The site on this DUF3168 domain-containing protein from Hyphomicrobiales poses a problem of mixed chemistry. Acidic and basic side chains lie among small hydrophobic ones, spread over helices, strands and loops, so a binder has to cover nonpolar surface while accommodating charges of both signs. The binder here is a nanobody. All structures and all gains or losses in binding come from computation, and none has been checked by experiment.

The target sequence: MTLVRDIIARLLELQTVFKTVGGAADFSLIEKRRSGTPAAYVMVADEASGENERVTGRILQRLETDIAVVIVTDNLSGARMGQAADDIEGLKAFVRARLIGFEPSDAAEPVSHISGDLIKAHGGAVWFEDRYSVPTYLEEQP

The starting nanobody: EVQLVESGGGVVQPGGSLRLSCVASRIDISLYSLAWYRQTPGNQRDWLATIDVAGYGYYADSVKGRFTVSRDNAKNTVYLQMNSLRPEDTALYYCRDRENDYWGQGTLVTVSS

Modelled complex:
């Protein structure tokens, strides 16, 4: 799946604010390692196929793919200057600026934002999930 | 204290290839993503590639298709295979474990005719 990998690369380029940008494999290891914050984890959240779009010939279906970007930060105290980018609102803004309108290699349309949800906030840490739409196509192989 | 040691740099002709190594100690790299950066004088370090814990590589557009990152967890080592080298690839190359804030010392790559 190149969508997740293209999005990870997009978030890593040009002096990222995140200590870590990873996928599901990296996310699965959080409890087994010392994990730095701020971090972003990119995963497929949902996939839904449309109907076959061809009357004849090989199957072609639109695939509606929702990508979750889970943002984790423990910088809740707010900085007086320059550190606003490390709080949750600054991190959300960074991700949204990088991803809205970005065109991954296989995308049918540019990335658009769907929703944002607080997952949890306690103990000095915030976990926030942003969701993005990245539609693609599925096609029968020769 | 974690150490990252890069090696494999050198002088190479345009179109040539080099393989860089990053040997880690006092950290189990099987649990971490590691990354390659490069730096030219007077500039910030540029991200080039990251290898995740599952062994998949992510690449900056400037090196995609030419560079390949890989890992050998048994040797606690990450590699950067650089093909089709260009003069603009001349730089000091660094290995980094950003999750634990460790950098290597760097290895110099010079691409010149």
């Amino acid at each position: 799946m190149t969508l997740v990998r293209d999005i990870i690369a997009r978030l890593l380029e040009l002096q990222t604010v995140f200590k870590t940008v990873g996928g599901a494999a990296d996310f699965s290891l959080i409890e087994k390692r010392r994990s730095g914050t701020p971090a972003a984890y990119v995963m497929v959240a949902d996939e839904a196929s449309g109907e076959n779009e061809r009357v004849t010939g090989r199957i072609l279906q639109r695939l509606e793919t929702d990508i979750a970007v889970v943002i984790v930060t423990d910088n809740l105290s707010g900085a007086r200057m320059g550190q606003a980018a490390d709080d949750i609102e600054g991190l959300k803004a960074f991700v949204r600026a990088r991803l809205i309108g970005f065109e991954p290699s296989d995308a049918a349309e540019p990335v658009s934002h769907i929703s944002g949800d607080l997952i949890k906030a306690h103990g000095g840490a915030v976990w926030f999930e942003d969701r993005y739409s990245v539609p693609t196509y599925l096609e029968e192989q020769p | 204290e974690v150490q990252l040691v890069e090696s494999g740099g050198g002088v190479v002709q345009p179109g040539g290839s080099l393989r860089l190594s990053c040997v880690a100690s006092r950290i189990d790299i099987s649990l971490y993503s590691l990354a390659w950066y490069r730096q030219t004088p007077g500039n910030q370090r540029d991200w080039l590639a990251t290898i995740d814990v599952a062994g998949y590589g992510y690449y900056a557009d400037s090196v995609k298709g030419r560079f390949t990152v890989s890992r050998d967890n048994a040797k606690n080592t990450v590699y950067l295979q650089m093909n089709s080298l260009r003069p603009e690839d001349t730089a000091l190359y660094y290995c980094r474990d950003r999750e634990n804030d460790y950098w290597g010392q760097g290895t110099l790559v010079t691409v010149s005719s």

Residues are numbered sequentially along each chain, not by an antibody scheme. In the starting model, CDR1 and CDR2 lie near the target's Asp26 and Arg33, CDR2 also reaches Arg5, and CDR3 meets Lys19, Thr20 and Arg33. The framework contributes too, with Trp47 resting on the target's Ala9, Leu12 and Glu13. Each variant is made from the parent, the best design so far, and is compared with it.

Y32K, in CDR1, is predicted to be damaging. Tyr32 lies against the target's Arg33 and hydrogen-bonds to the backbone of Arg34, whereas the lysine variant cannot be placed on the target reliably. A positive charge beside two arginines is a plausible cause.

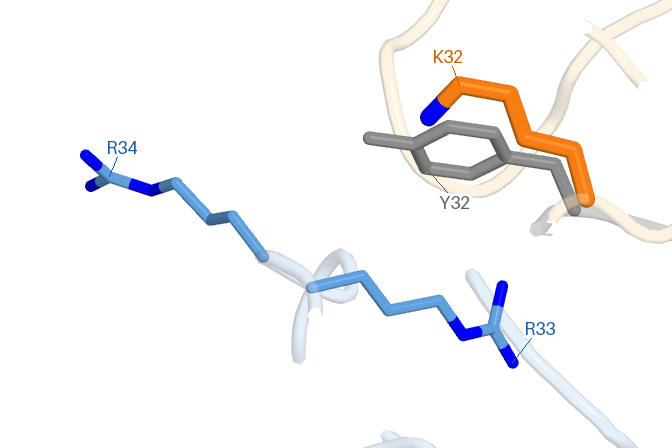
Y32K beside the target's Arg33 and Arg34, with the old side chain in gray, the new one in orange and target residues in blue. Throughout, dashed lines are the polar contacts of just the one model drawn; the text goes by what most predictions agree on, which may be fewer bonds.

In CDR2, V53D is predicted to be severely damaging. Val53 nestles against the target's Ala25, Asp26 and Leu29, and with aspartate no dependable complex emerges. The mutation probably forces a carboxylate against both nonpolar surface and another acid.

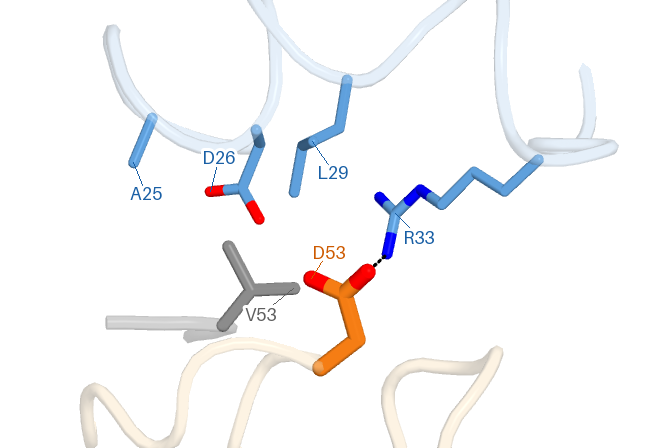
V53D with the target's Ala25, Asp26, Leu29 and Arg33.

The CDR3 mutation R98M is predicted to be advantageous. Arg98 only grazes the target's Lys19, while methionine settles against both Lys19 and Thr20. A flexible, neutral chain can cover their aliphatic parts without bringing a like charge to the lysine, which may explain the gain. This variant becomes the parent.

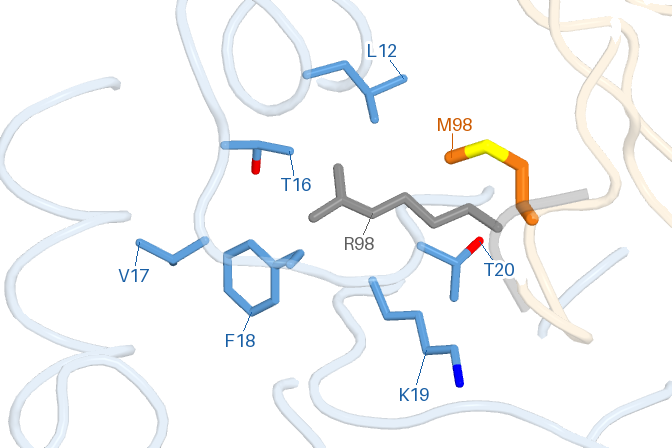
R98M with Leu12 and the stretch from Thr16 to Thr20 of the target.

Y58K, in CDR2, is predicted to do heavy damage. The tyrosine rests on Arg5 and Ile8 of a target helix, and the lysine variant has no trustworthy binding mode. Lysine lacks the broad face of the ring, and its charge may add repulsion from Arg5.

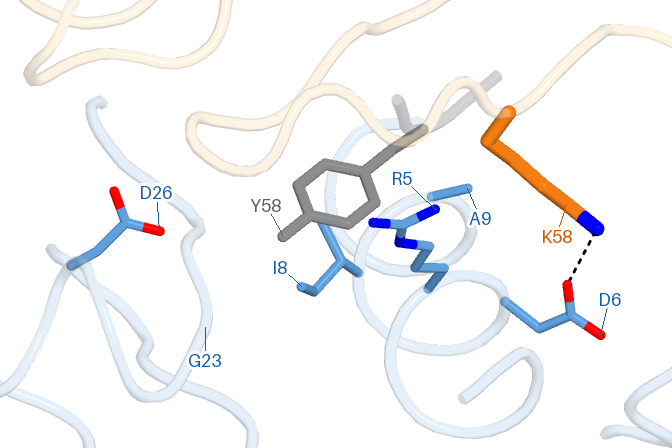
Y58K near the target's Arg5, Asp6, Ile8 and Ala9.

E99L, in CDR3, is predicted to be tolerated, with no real change from the parent. Glu99 forms a salt bridge with the target's Arg33 and hydrogen-bonds to Thr20 and the Gly36 backbone. Leucine gives these up and leans on Arg34 and Ser35, so new packing may offset the lost polar contacts. The parent keeps Glu99.

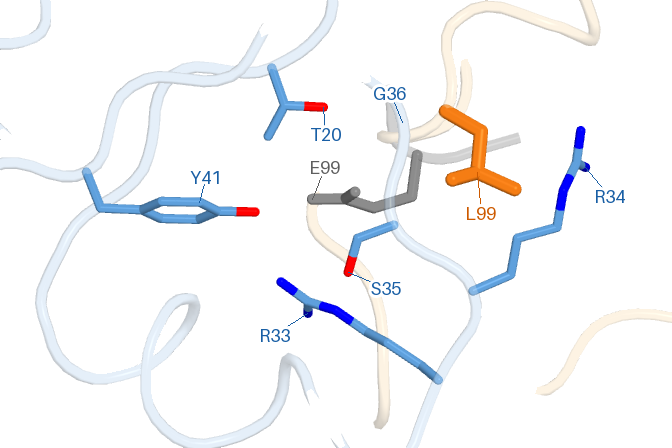
E99L with the target's Thr20, Tyr41 and the loop from Arg33 to Gly36.

For T50D, in CDR2, the predicted effect is strongly damaging. Thr50 makes only marginal contact with the target's Leu12, yet the aspartate variant yields no convincing complex. So small a contact hardly accounts for this; the cost may lie in burying a charge beside leucine.

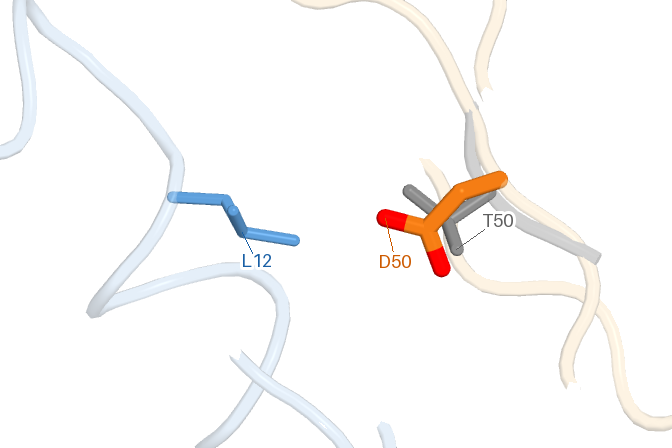
T50D near the target's Leu12, with the variant laid onto the parent's pose.

Back in CDR1, Y32E is predicted to be advantageous. The tyrosine's packing on the target's Arg33 dwindles to a glancing contact, with no salt bridge in its place. Elsewhere, the binder's Arg96 gains a hydrogen bond to the Lys19 backbone, while Glu99 loses one to Gly36. Taken with Y32K, the result suggests a general electrostatic preference for acid near this basic loop. Glu32 is carried forward.

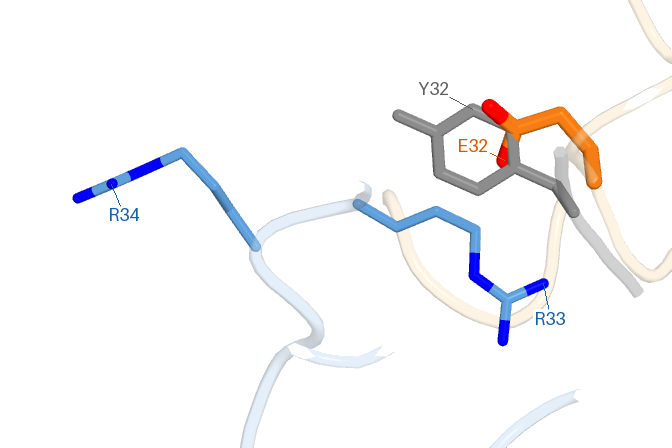
Y32E beside the target's Arg33 and Arg34.

The combination of S33T, D52I and E99I is predicted to be highly damaging. In the parent, Ser33 hydrogen-bonds to the target's Asp26, Asp52 sits close to that same acid, and Glu99 ties into Thr20, Arg33, Ser35 and Tyr41. With three β-branched replacements the placement becomes uncertain, and no single mutation can be blamed.

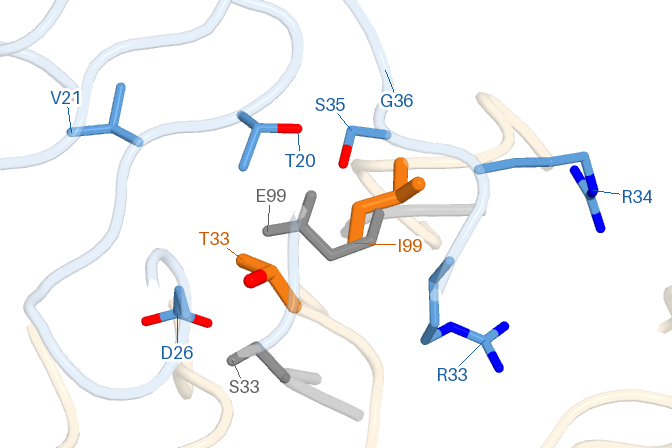
E99I and S33T with the target's Thr20, Val21, Asp26 and Arg33 to Gly36.

Together, S33L, V53T and Y56D are predicted to be strongly advantageous. Leu33 trades the serine's hydrogen bond for packing on the target's Asp26. Thr53 keeps the valine's contact with Leu29 and hydrogen-bonds to Asp26 through both side chain and backbone. In CDR2 as well, Asp56 forms a salt bridge with the target's Arg5, where tyrosine lay against Met1. Each change is chemically sensible, but this variant cannot divide the credit. All three pass into the new parent.

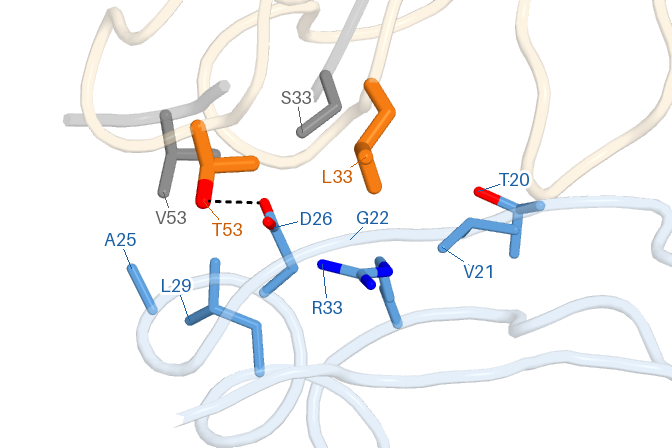
V53T and S33L with the target's Thr20 to Gly22, Ala25, Asp26, Leu29 and Arg33.

The reversion T53V is predicted to be tolerated, leaving binding about level. Valine loses the hydroxyl's bond to the target's Asp26 but keeps the backbone bond and fits against Ala25, Asp26 and Leu29. The preceding gain therefore probably owes more to Leu33, Asp56 or both. Thr53 stays.

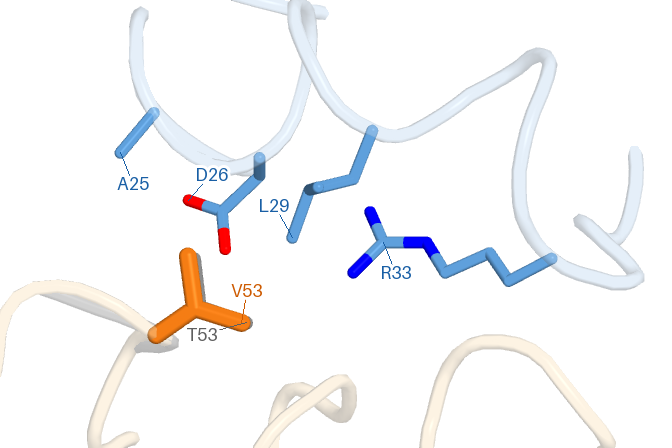
T53V with the target's Ala25, Asp26, Leu29 and Arg33.

N100Q, in CDR3, is predicted to be tolerated, with essentially no effect. Asn100 rests against the target's Arg34, and the longer glutamine adds hydrogen bonds to that residue's side chain and backbone. These may merely replace bonds to water. The parent is unchanged.

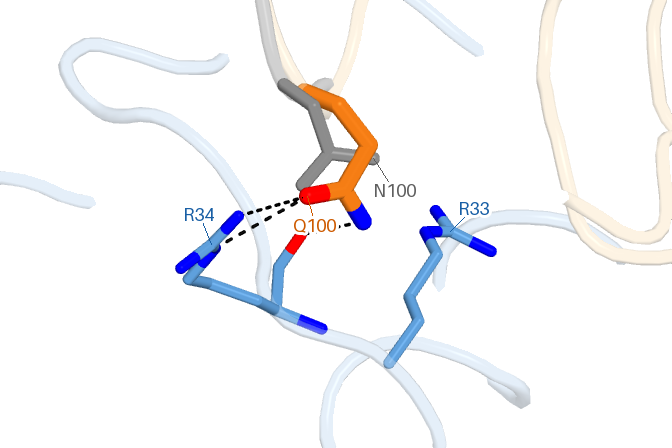
N100Q beside the target's Arg33 and Arg34.

Combining L33S, T53V and M98Q is predicted to be very damaging. Ser33 regains its hydrogen bond to the target's Asp26, Val53 makes none, and Gln98 bonds to Thr20 and the Val21 backbone. Meanwhile the binder's Glu99 loses its hold on Thr20, Gly36 and Tyr41. Since T53V alone is tolerated, suspicion falls on the polar replacements for Leu33 and Met98, though their effects are not separated.

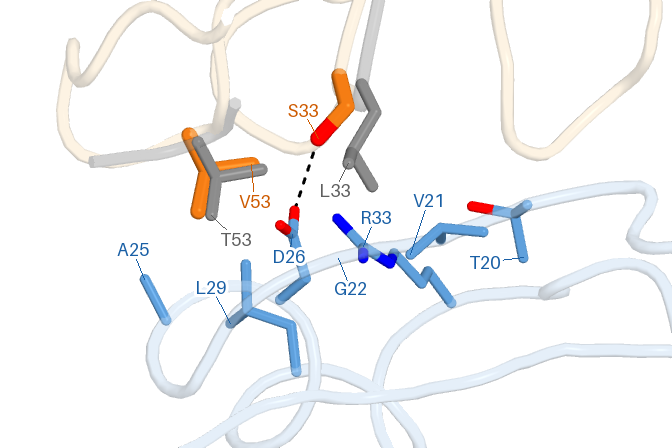
T53V and L33S with the target's Thr20 to Gly22, Ala25, Asp26, Leu29 and Arg33.

Severe damage is predicted for L33Y. Where leucine touches only the target's Asp26, tyrosine spreads over Thr20, Val21 and Gly22 as well and hydrogen-bonds to the aspartate. However, the binder's Thr53 loses its backbone bond to Asp26, and framework residues Gln44 and Asp46 let go of the target's Gln15. The larger ring seems to shift the whole nanobody, so local gains come at a cost elsewhere.

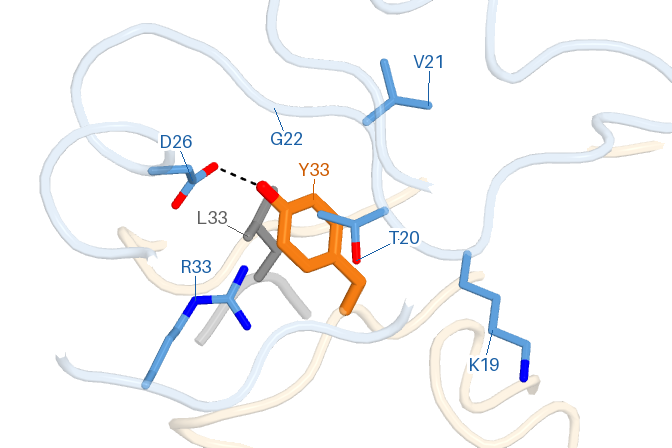
L33Y with the target's Lys19 to Gly22, Asp26 and Arg33.

T53K, Y58F and E99P, made together, are predicted to be greatly damaging. The parent's Thr53 engages the target's Asp26 and Leu29, Tyr58 covers Arg5 and Ile8, and Glu99 bonds to Arg33, Gly36 and Tyr41. The variant finds no reliable orientation. Lysine may be too long and proline may distort CDR3, but neither effect can be separated from the loss of the tyrosine hydroxyl.

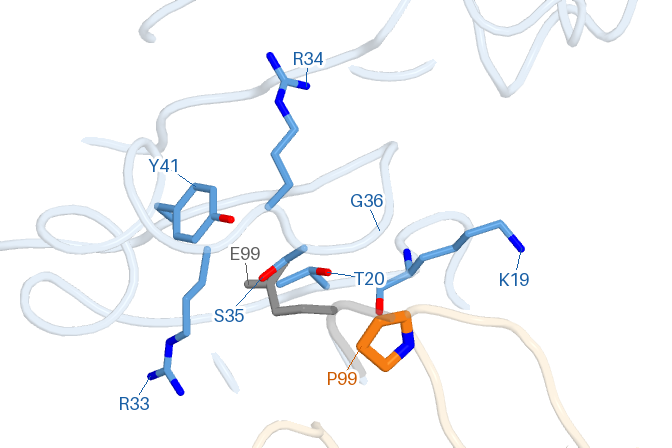
E99P with the target's Lys19, Thr20, Arg33 to Gly36 and Tyr41.

The set L33S, M98K and E99D is predicted to be deeply damaging. Ser33 scarcely reaches the target's Asp26, which leucine contacted. Lys98 still lies on Thr20 but returns a positive charge to the neighborhood of Lys19. Asp99 preserves the salt bridge with Arg33, yet the shorter acid loses Thr20, Ser35, Gly36 and Tyr41. Any of these could contribute.

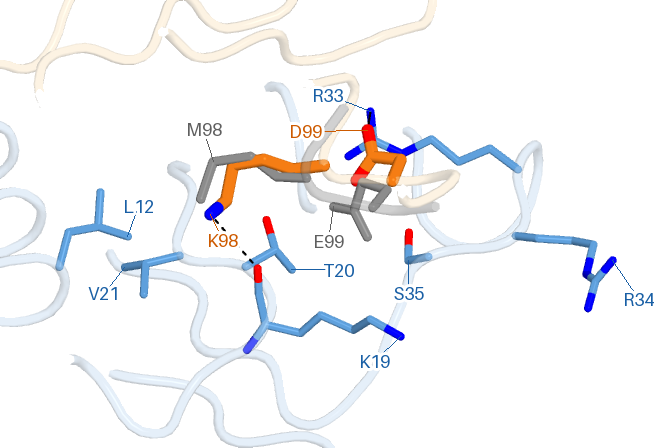
E99D and M98K with the target's Leu12, Lys19 to Val21 and Arg33 to Ser35.

On its own, Y58L is predicted to be sharply damaging. Leucine touches the target's Arg5 and Ile8 just as tyrosine does, and the binder's Asp61 loses a backbone hydrogen bond to Glu13. The contacts explain little of so large a drop. With both lysine and leucine faring poorly, the position probably depends on the shape of tyrosine, beyond simple hydrophobicity.

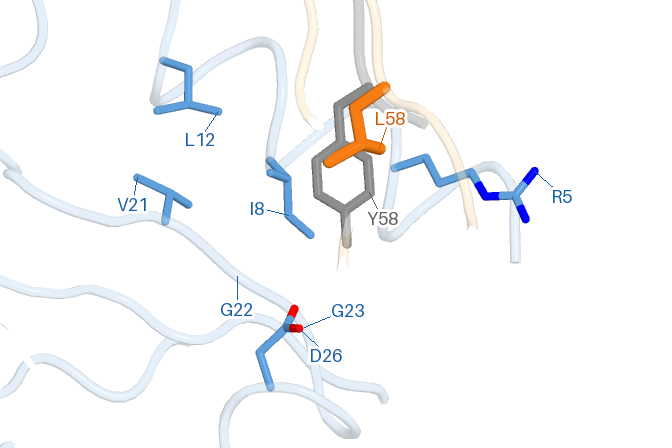
Y58L with the target's Arg5, Ile8, Leu12, Val21 to Gly23 and Asp26.

D52T, in CDR2, is predicted to be badly damaging. Asp52 presses against the target's Asp26, an apparently unfavorable pairing, but with threonine the complex can no longer be modelled with confidence. The contacts do not explain this. The aspartate may help shape its own loop.

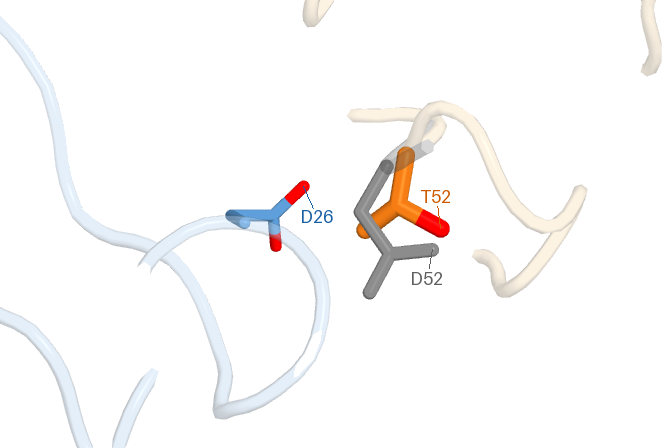
D52T beside the target's Asp26.

G57Q, also in CDR2, is predicted to be tolerated, without appreciable gain or loss. Glycine and glutamine both only brush the target's Arg5, so the added side chain probably points into solvent. The binder's Glu99 loses a hydrogen bond to the Gly36 backbone at no evident cost. The parent keeps glycine.

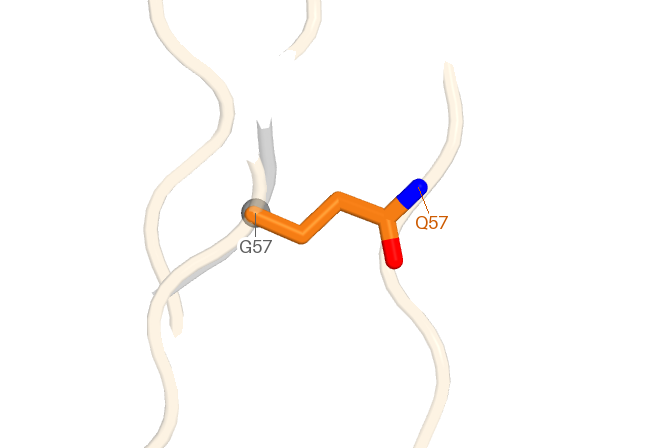
G57Q, with no target residue close enough to be drawn.

The best design overall carries Y32E, S33L, V53T, Y56D and R98M. It is predicted to bind far better than the starting nanobody, with a confidently modelled interface.

Its sequence: EVQLVESGGGVVQPGGSLRLSCVASRIDISLELLAWYRQTPGNQRDWLATIDTAGDGYYADSVKGRFTVSRDNAKNTVYLQMNSLRPEDTALYYCRDMENDYWGQGTLVTVSS

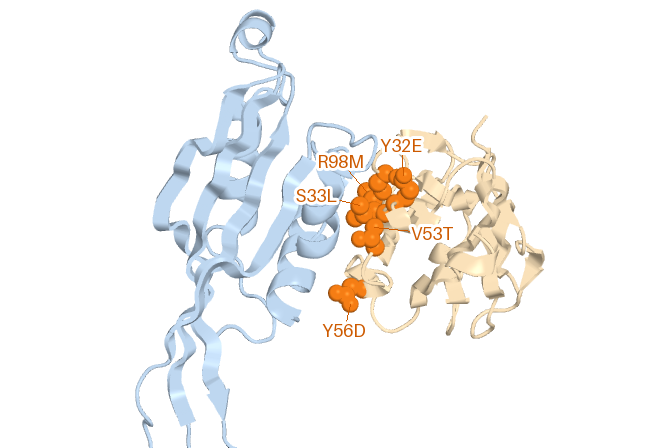
The final complex, with the target in pale blue, the binder in pale orange and side chains that differ from the start as orange spheres.

For this target, the predictions favor well-fitted neutral side chains with acids near the arginines. Around the target's Asp26 and Leu29, that means leucine at binder position 33, valine or threonine at 53, and keeping Asp52 despite its charge. The helix bearing Arg5 and Ile8 calls for tyrosine at 58, with Asp56 as a plausible salt-bridge partner, though its benefit is never isolated. Methionine at 98 suits the target's Lys19 and Thr20, and glutamate at 32 suits the basic loop. Glu99 bonds extensively to that loop, although leucine is tolerated there in an earlier parent, and positions 57 and 100 both accept glutamine. The framework contacts, including Trp47 on the helix and Lys64 paired with the target's Asp6, persist but are untested by mutation. The predictions argue against lysine at 32 or 58, leucine at 58, aspartate at 50 or 53, threonine at 52 and a ring as large as tyrosine at 33, and they do not reward extra hydrogen bonds for their own sake.